The target is an OB domain-containing protein from Oomycota.

Target sequence: MAAPRRGGSTAKAFIGQIYAALHASSRPTPTINGVDCSRLWIQGVVVETSGEGNQCTIDDGTGVLRLELKVFLKNAPPGVDARPQLGDYIMAIGPMQKGKEAAGAVRTLLAHQVVKLDAKLHREPMWFLEVIEYWTSVASTLTA

Starting binder: MSEKLKKLLEKLLELYASMPEDVKEILKSLAESGDREAAEEAMKKLYKERRKKVNKILAEFGYPPFDLEEQDKEYEEYRKR

Predicted structure:
Amino acid sequence: MAAPRRGGSTAKAFIGQIYAALHASSRPTPTINGVDCSRLWIQGVVVETSGEGNQCTIDDGTGVLRLELKVFLKNAPPGVDARPQLGDYIMAIGPMQKGKEAAGAVRTLLAHQVVKLDAKLHREPMWFLEVIEYWTSVASTLTA
Amino acid sequence: MSEKLKKLLEKLLELYASMPEDVKEILKSLAESGDREAAEEAMKKLYKERRKKVNKILAEFGYPPFDLEEQDKEYEEYRKR
């Protein structure tokens, strides 16, 4: 394995792609279209929150994914309630949670960044195009 | 390719057109009742139906459909722990 991809190796992904990659492999990092995705950028609507606010579940139209929020919340400014709320449209960036630790471990993204996005009508459909175009661009550079 | 993506976007925009209003209704009901579990159940049902339609649209445009049934089974296994 050559040097890891740096500075731009955050992969835009559909939750369904993450699910398929992890289902096809026992590796802790998903491989999507031949790329190891150590850091993922996902966007979706919050459809479930934990009672303590340390986890939520998002739905991006292709699947559902749990987010672990402890790291993100620990780094939030004091006095700011940064917890995602039901119905929020958010982006999240981070690795899939590694671990054997979770016998029965769910597919959980360890969120390092979370941003609440304006829930305009076109944001969700536009994300589909952004993900598709991301992987189209990756494919054009890999088929050399 | 951009014409194919424009058509895909048009179908997705049509699919999502009612979603903001449906979400607002669920959140209004949550504010009035305080029943978080009911609101989350409603939201999950709303978005589960959307996933079925998204999957069909993606298939029309040549993207492999995601196996929603397999995803649901895996989620249930998690809850059994």
């Amino acid at each position: 394995m050559a040097a890891p991809r740096r500075g731009g190796s955050t992969a835009k992904a559909f939750i369904g792609q993450i699910y398929a990659a992890l289902h096809a492999s026992s590796r802790p990092t998903p491989t999507i279209n031949g790329v190891d995705c150590s850091r993922l950028w996902i966007q979706g609507v919050v459809v479930e929150t934990s009672g303590e606010g340390n986890q939520c579940t998002i739905d991006d139209g292709t699947g559902v994914l749990r987010l672990e929020l402890k790291v993100f919340l620990k780094n939030a400014p004091p006095g700011v309630d940064a917890r995602p709320q039901l119905g929020d449209y958010i982006m999240a960036i981070g690795p899939m949670q590694k671990g054997k630790e979770a016998a029965g471990a769910v597919r959980t993204l360890l969120a390092h960044q979370v941003v609440k996005l304006d829930a305009k009508l076109h944001r969700e459909p536009m994300w589909f195009l952004e993900v598709i175009e991301y992987w189209t661009s990756v494919a054009s550079t890999l088929t050399a | 390719m951009s014409e194919k993506l424009k058509k895909l976007l048009e179908k997705l925009l049509e699919l999502y057109a009612s979603m903001p209003e449906d979400v607002k209704e669920i959140l209004k009901s949550l504010a009035e009742s305080g029943d978080r579990e009911a609101a989350e159940e409603a939201m999950k049902k709303l978005y589960k139906e959307r996933r079925k339609k998204v999957n069909k649209i993606l298939a029309e445009f040549g993207y492999p459909p995601f196996d929603l049934e397999e995803q649901d089974k895996e989620y249930e296994e998690y809850r059994k722990r």

All structures and changes in binding described here are computed, not measured.

The starting binder is the first parent. Its Arg50 forms salt bridges with target Asp59 and Glu124, and its Gln71 meets target Tyr19 and hydrogen-bonds to the Thr62 backbone. What does R50L/Q71E do to binding?

Result: Predicted binding is greatly reduced. The binder docks differently, with Leu50 making no consistent contact and Glu71 reaching target His122 and Met126. Either substitution may have removed a polar anchor.

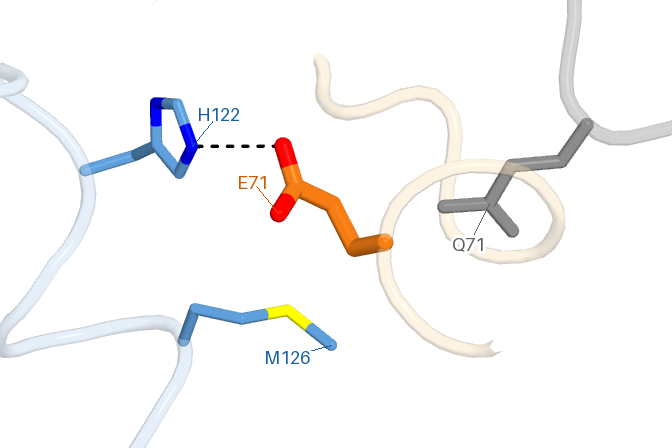
Q71E by target His122 and Met126, with the old binder overlaid on the new pose (old side chain gray, new orange, target residues blue). These views use one predicted model apiece and draw its polar contacts as dashes; the text goes by what most predictions agree on, which may be fewer bonds.

Binder Arg36 hydrogen-bonds to target Thr49. Is there any benefit from R36K?

Result: No predicted benefit or harm. Lysine, also a positively charged donor, bonds to Thr49 and its backbone, while binder Arg50 loses its links to target Asp59.

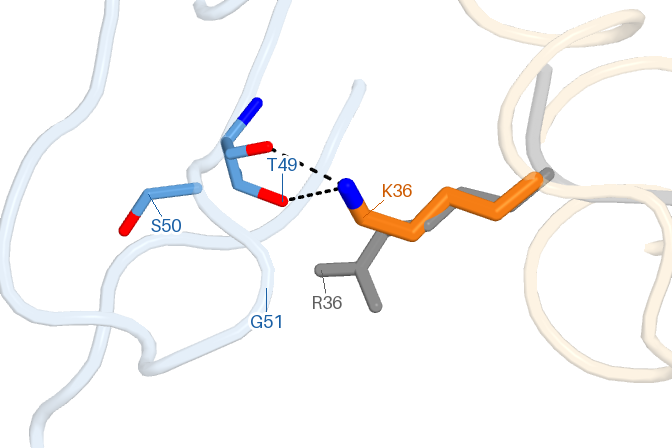
R36K beside target Thr49, Ser50 and Gly51.

Leu12, in the binder's first helix, rests on target Pro125 and Phe128. Would swapping the parent for L12Q improve binding?

Result: No, a predicted setback. Glutamine touches the same residues, but its amide probably suits these nonpolar rings poorly. Binder Leu5 also leaves target Ile132.

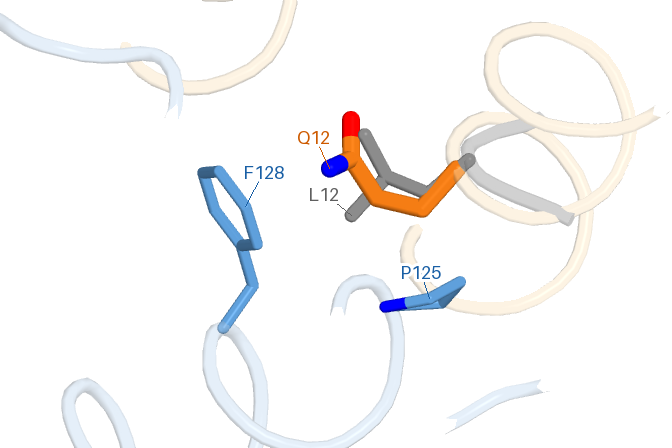
L12Q against target Pro125 and Phe128.

Binder Glu40 hydrogen-bonds to target Thr49 and lies against Leu86 and the like-charged Glu48. How would you characterise E40Q?

Result: Neutral in the prediction. Glutamine preserves these contacts without the charge, suggesting that the repulsion costs little. The parent stays.

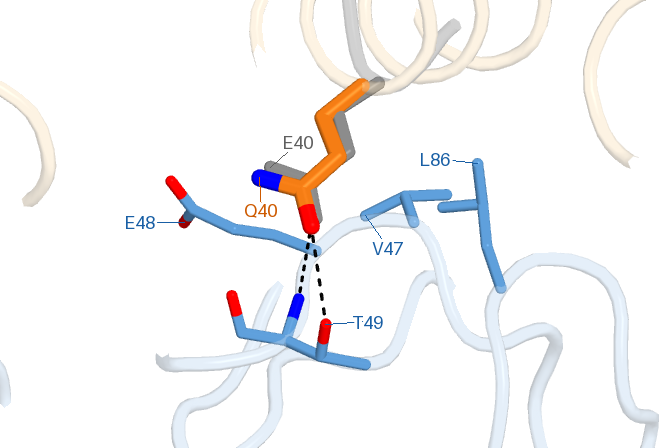
E40Q among target Val47, Glu48, Thr49 and Leu86.

Binder Gln71 and Glu74 both touch target Tyr19. Gln71 bonds to the target's Thr62 backbone, and Glu74 to its His23 and Arg107. What follows from Q71E/E74Q?

Result: Predicted binding falls sharply, and no reliable docking emerges. Glu71 cannot donate a side-chain hydrogen bond and Gln74 cannot form a salt bridge, so either could be responsible.

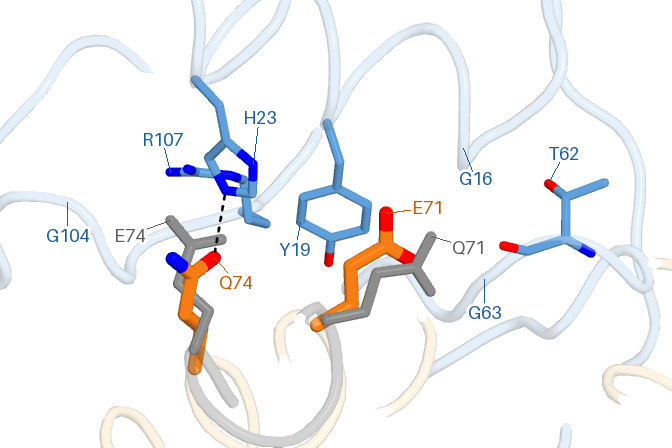
Q71E/E74Q with target Tyr19, His23, Thr62 and Arg107.

Binder Arg36 bonds to target Thr49, and binder Leu58 touches target Phe128. Does R36I/L58F offer any benefit?

Result: Neither benefit nor harm is predicted. Ile36 trades the bond for contact with target Leu86, and Phe58 adds target Phe14, but binder Arg50 loses its salt bridges. Gains and losses may cancel.

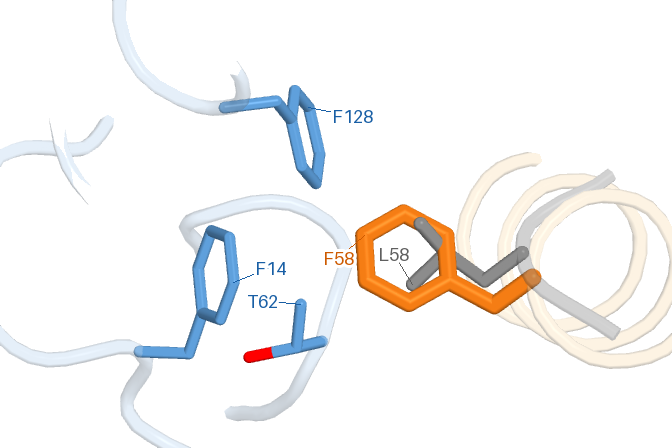
L58F near target Phe14, Thr62 and Phe128.

Binder Leu5 lies against target Ile132 and Glu133, and binder Met43 against target Val47 and Leu86. Would L5S/M43F improve on the parent?

Result: No, a modelled setback. The binder repositions, putting Ser5 by target Glu48 and Phe43 by target Phe14 and Ile132. Lost nonpolar surface at 5 or added bulk at 43 might explain it.

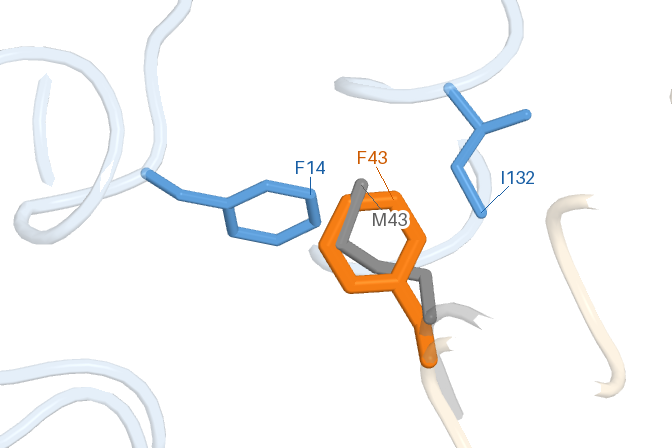
M43F by target Phe14 and Ile132, with the old binder overlaid on the new pose.

Binder Leu13 touches target His122 and Pro125. What is the effect of L13I?

Result: Favourable: predicted binding improves, and this variant becomes the parent. Isoleucine branches closer to the backbone but touches the same residues, so the contacts do not explain the gain.

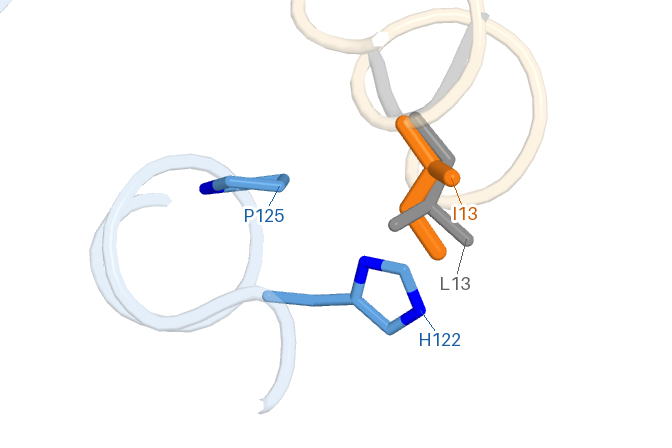
L13I beside target His122 and Pro125.

Binder Arg51 pairs with target Asp59 and lies along the Gly61–Gly63 loop, whose backbone also bonds to binder Gln71. What is the binding consequence of R51K/Q71V?

Result: Predicted binding is much reduced, with no dependable pose. Lysine keeps the charge but lacks arginine's flat guanidinium group, and valine's side chain cannot hydrogen-bond. Both may loosen the hold on this loop.

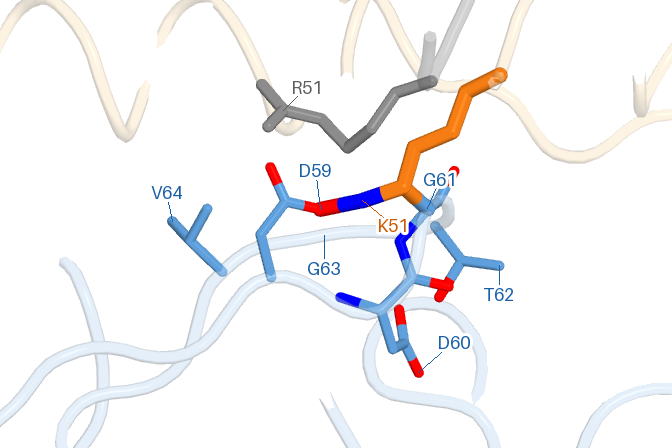
R51K beside the target stretch from Asp59 to Val64.

Binder Arg51 forms a salt bridge with target Asp59, while binder Glu70 touches target His23. Is anything gained from R51Y/E70Q?

Result: Nothing; the pair is a severe predicted liability, and placement becomes uncertain. Tyrosine cannot supply the salt bridge, a plausible cause, though E70Q may contribute.

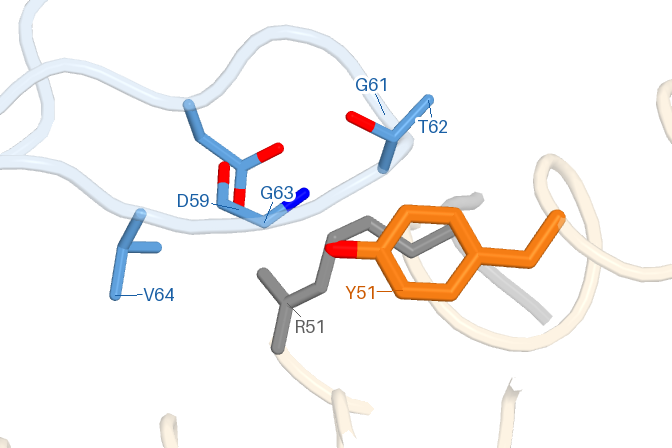
R51Y near target Asp59, Gly61, Thr62, Gly63 and Val64.

Binder Glu74 touches target Tyr19, hydrogen-bonds to His23 and pairs with Arg107. Would replacing the parent with E74R help?

Result: No, a large predicted setback. Arg74 keeps Tyr19 and reaches target Gly104 and Ala105, bonding to the latter's backbone, but loses His23 and Arg107. A positive charge probably fits badly where Arg107 offers a partner for an acid.

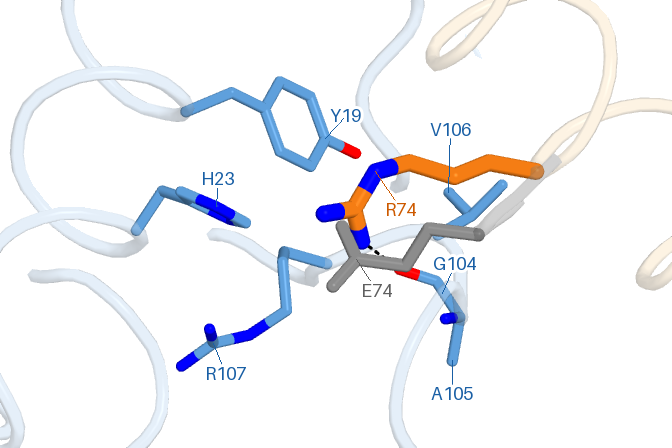
E74R with target Tyr19, His23, Ala105 and Arg107.

Binder Glu40 bonds to target Thr49, and binder Lys44 touches target Val47 and pairs with Glu48. How does E40R/K44N affect binding?

Result: Very unfavourably, by prediction. Arg40 touches only Glu48, and Asn44 just grazes Val47. Losing both the Thr49 bonds and the salt bridge likely matters, though the shares cannot be separated.

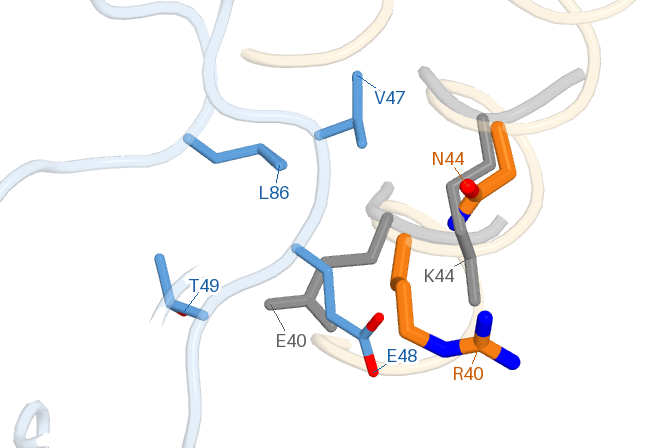
E40R/K44N facing target Val47, Glu48, Thr49 and Leu86.

Binder Tyr16 covers target Glu124, Pro125 and Phe128, while binder Glu40 bonds to target Thr49. How would you summarise binding with Y16L/E40V?

Result: Greatly reduced in the model. Leu16 no longer reaches Phe128, and Val40 touches target Glu48 and Leu86 without bonding to Thr49. Either the missing aromatic contact or the missing bonds could be to blame.

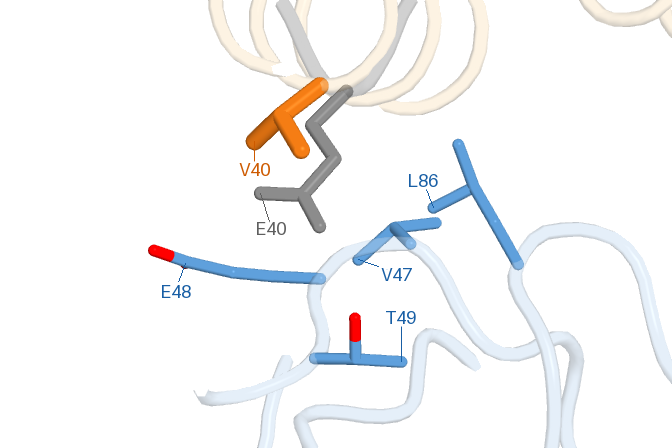
E40V beside target Val47, Glu48, Thr49 and Leu86.

Binder Arg36 bonds to target Thr49, and binder Tyr78 now lies on the target's Gly104–Val106 loop. Does R36K/Y78A bring any benefit?

Result: Yes, a predicted benefit, making this the new parent. Lys36 bonds to and rests against Thr49, Ala78 retains Ala105 and Val106, and binder Arg81 reaches Gly104. R36K was neutral earlier, hinting that a smaller residue at 78 lets the helix settle, but Y78A is not tested alone.

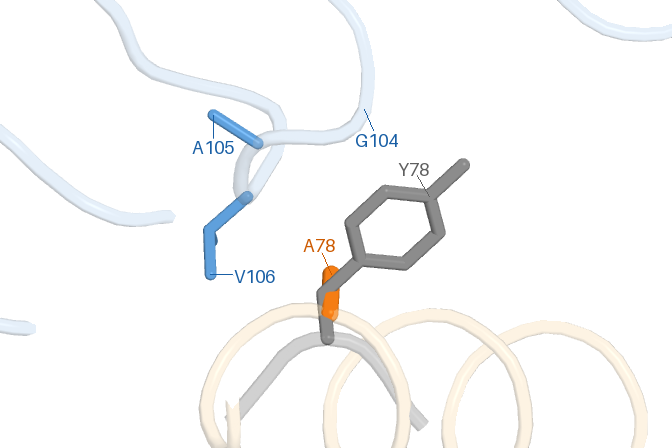
Y78A against target Gly104, Ala105 and Val106.

Binder Lys44 touches target Val47 and pairs with Glu48, and binder Glu70 touches target His23. Would switching to K44R/E70R be an improvement?

Result: No, the prediction is a lateral change. Arg44 preserves the salt bridge and Arg70 still meets His23, suggesting that position 70 need not be acidic.

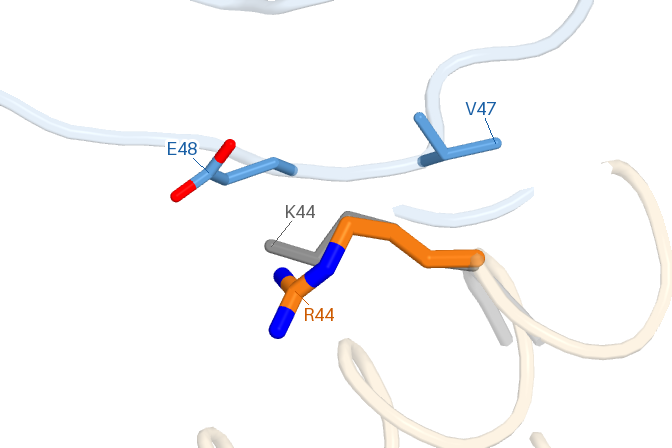
K44R beside target Val47 and Glu48.

Binder Ile13 contacts target His122 and Pro125. How would you describe the effect of I13E?

Result: Neutral: predicted binding is about the same, and the parent stays. Glu13 keeps Pro125 but loses His122, and binder Tyr16 leaves target Phe128. Position 13 may be exposed enough to accept a charge.

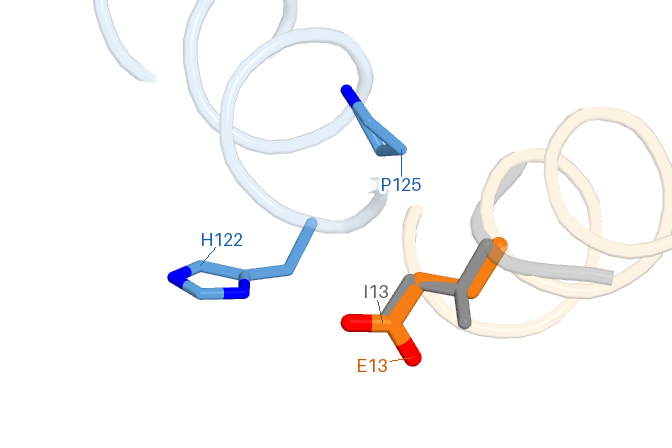
I13E near target His122 and Pro125.

In the current parent, Leu12 contacts target Phe128. What does L12N mean for binding?

Result: Predicted binding is much reduced. Asn12 touches target Pro125 as well as Phe128, and contacts shift along the binder's third helix. As with glutamine, an amide appears to be a poor partner for this nonpolar patch.

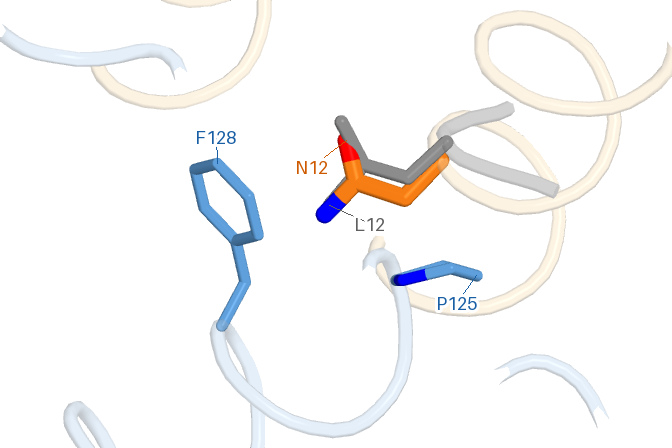
L12N against target Pro125 and Phe128.

The best design carries L13I, R36K and Y78A, and is predicted to bind better than the starting binder.

Final binder: MSEKLKKLLEKLIELYASMPEDVKEILKSLAESGDKEAAEEAMKKLYKERRKKVNKILAEFGYPPFDLEEQDKEYEEARKR

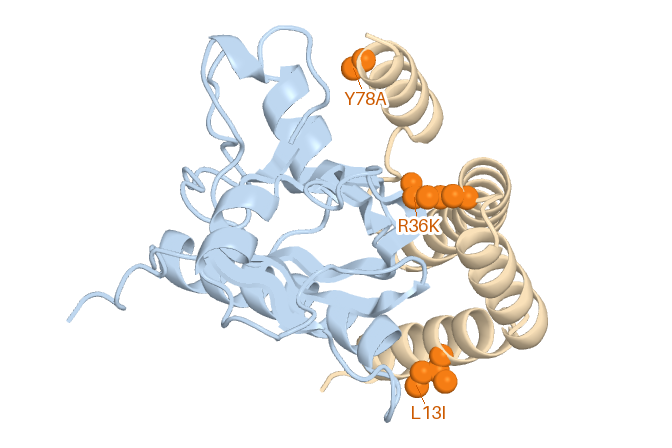
The final complex, with target pale blue, binder pale orange and substituted side chains as orange spheres.

The predictions favour nonpolar cover for the target helix bearing Pro125 and Phe128, with binder Leu12 preferred over polar amides and Ile13 over leucine. They also favour an acid at binder position 74, facing target His23 and Arg107.

Paired substitutions, whose evidence is less direct, support Tyr16 on target Phe128, Arg51 against target Asp59 and Gln71 at the target's Thr62 backbone. Along the target's Val47–Thr49 strand they favour glutamate or glutamine at binder position 40 and lysine or arginine at 44. Alanine at 78, together with Lys36, suits the interface, and positions 13, 36 and 70 tolerate varied chemistry. Binder Phe66 and Tyr75 also make broad modelled contacts but remain untested.

The predictions argue against amides at 12, charge reversal at 74, and combinations that strip away the polar bonds at 40, 44, 51 or 71.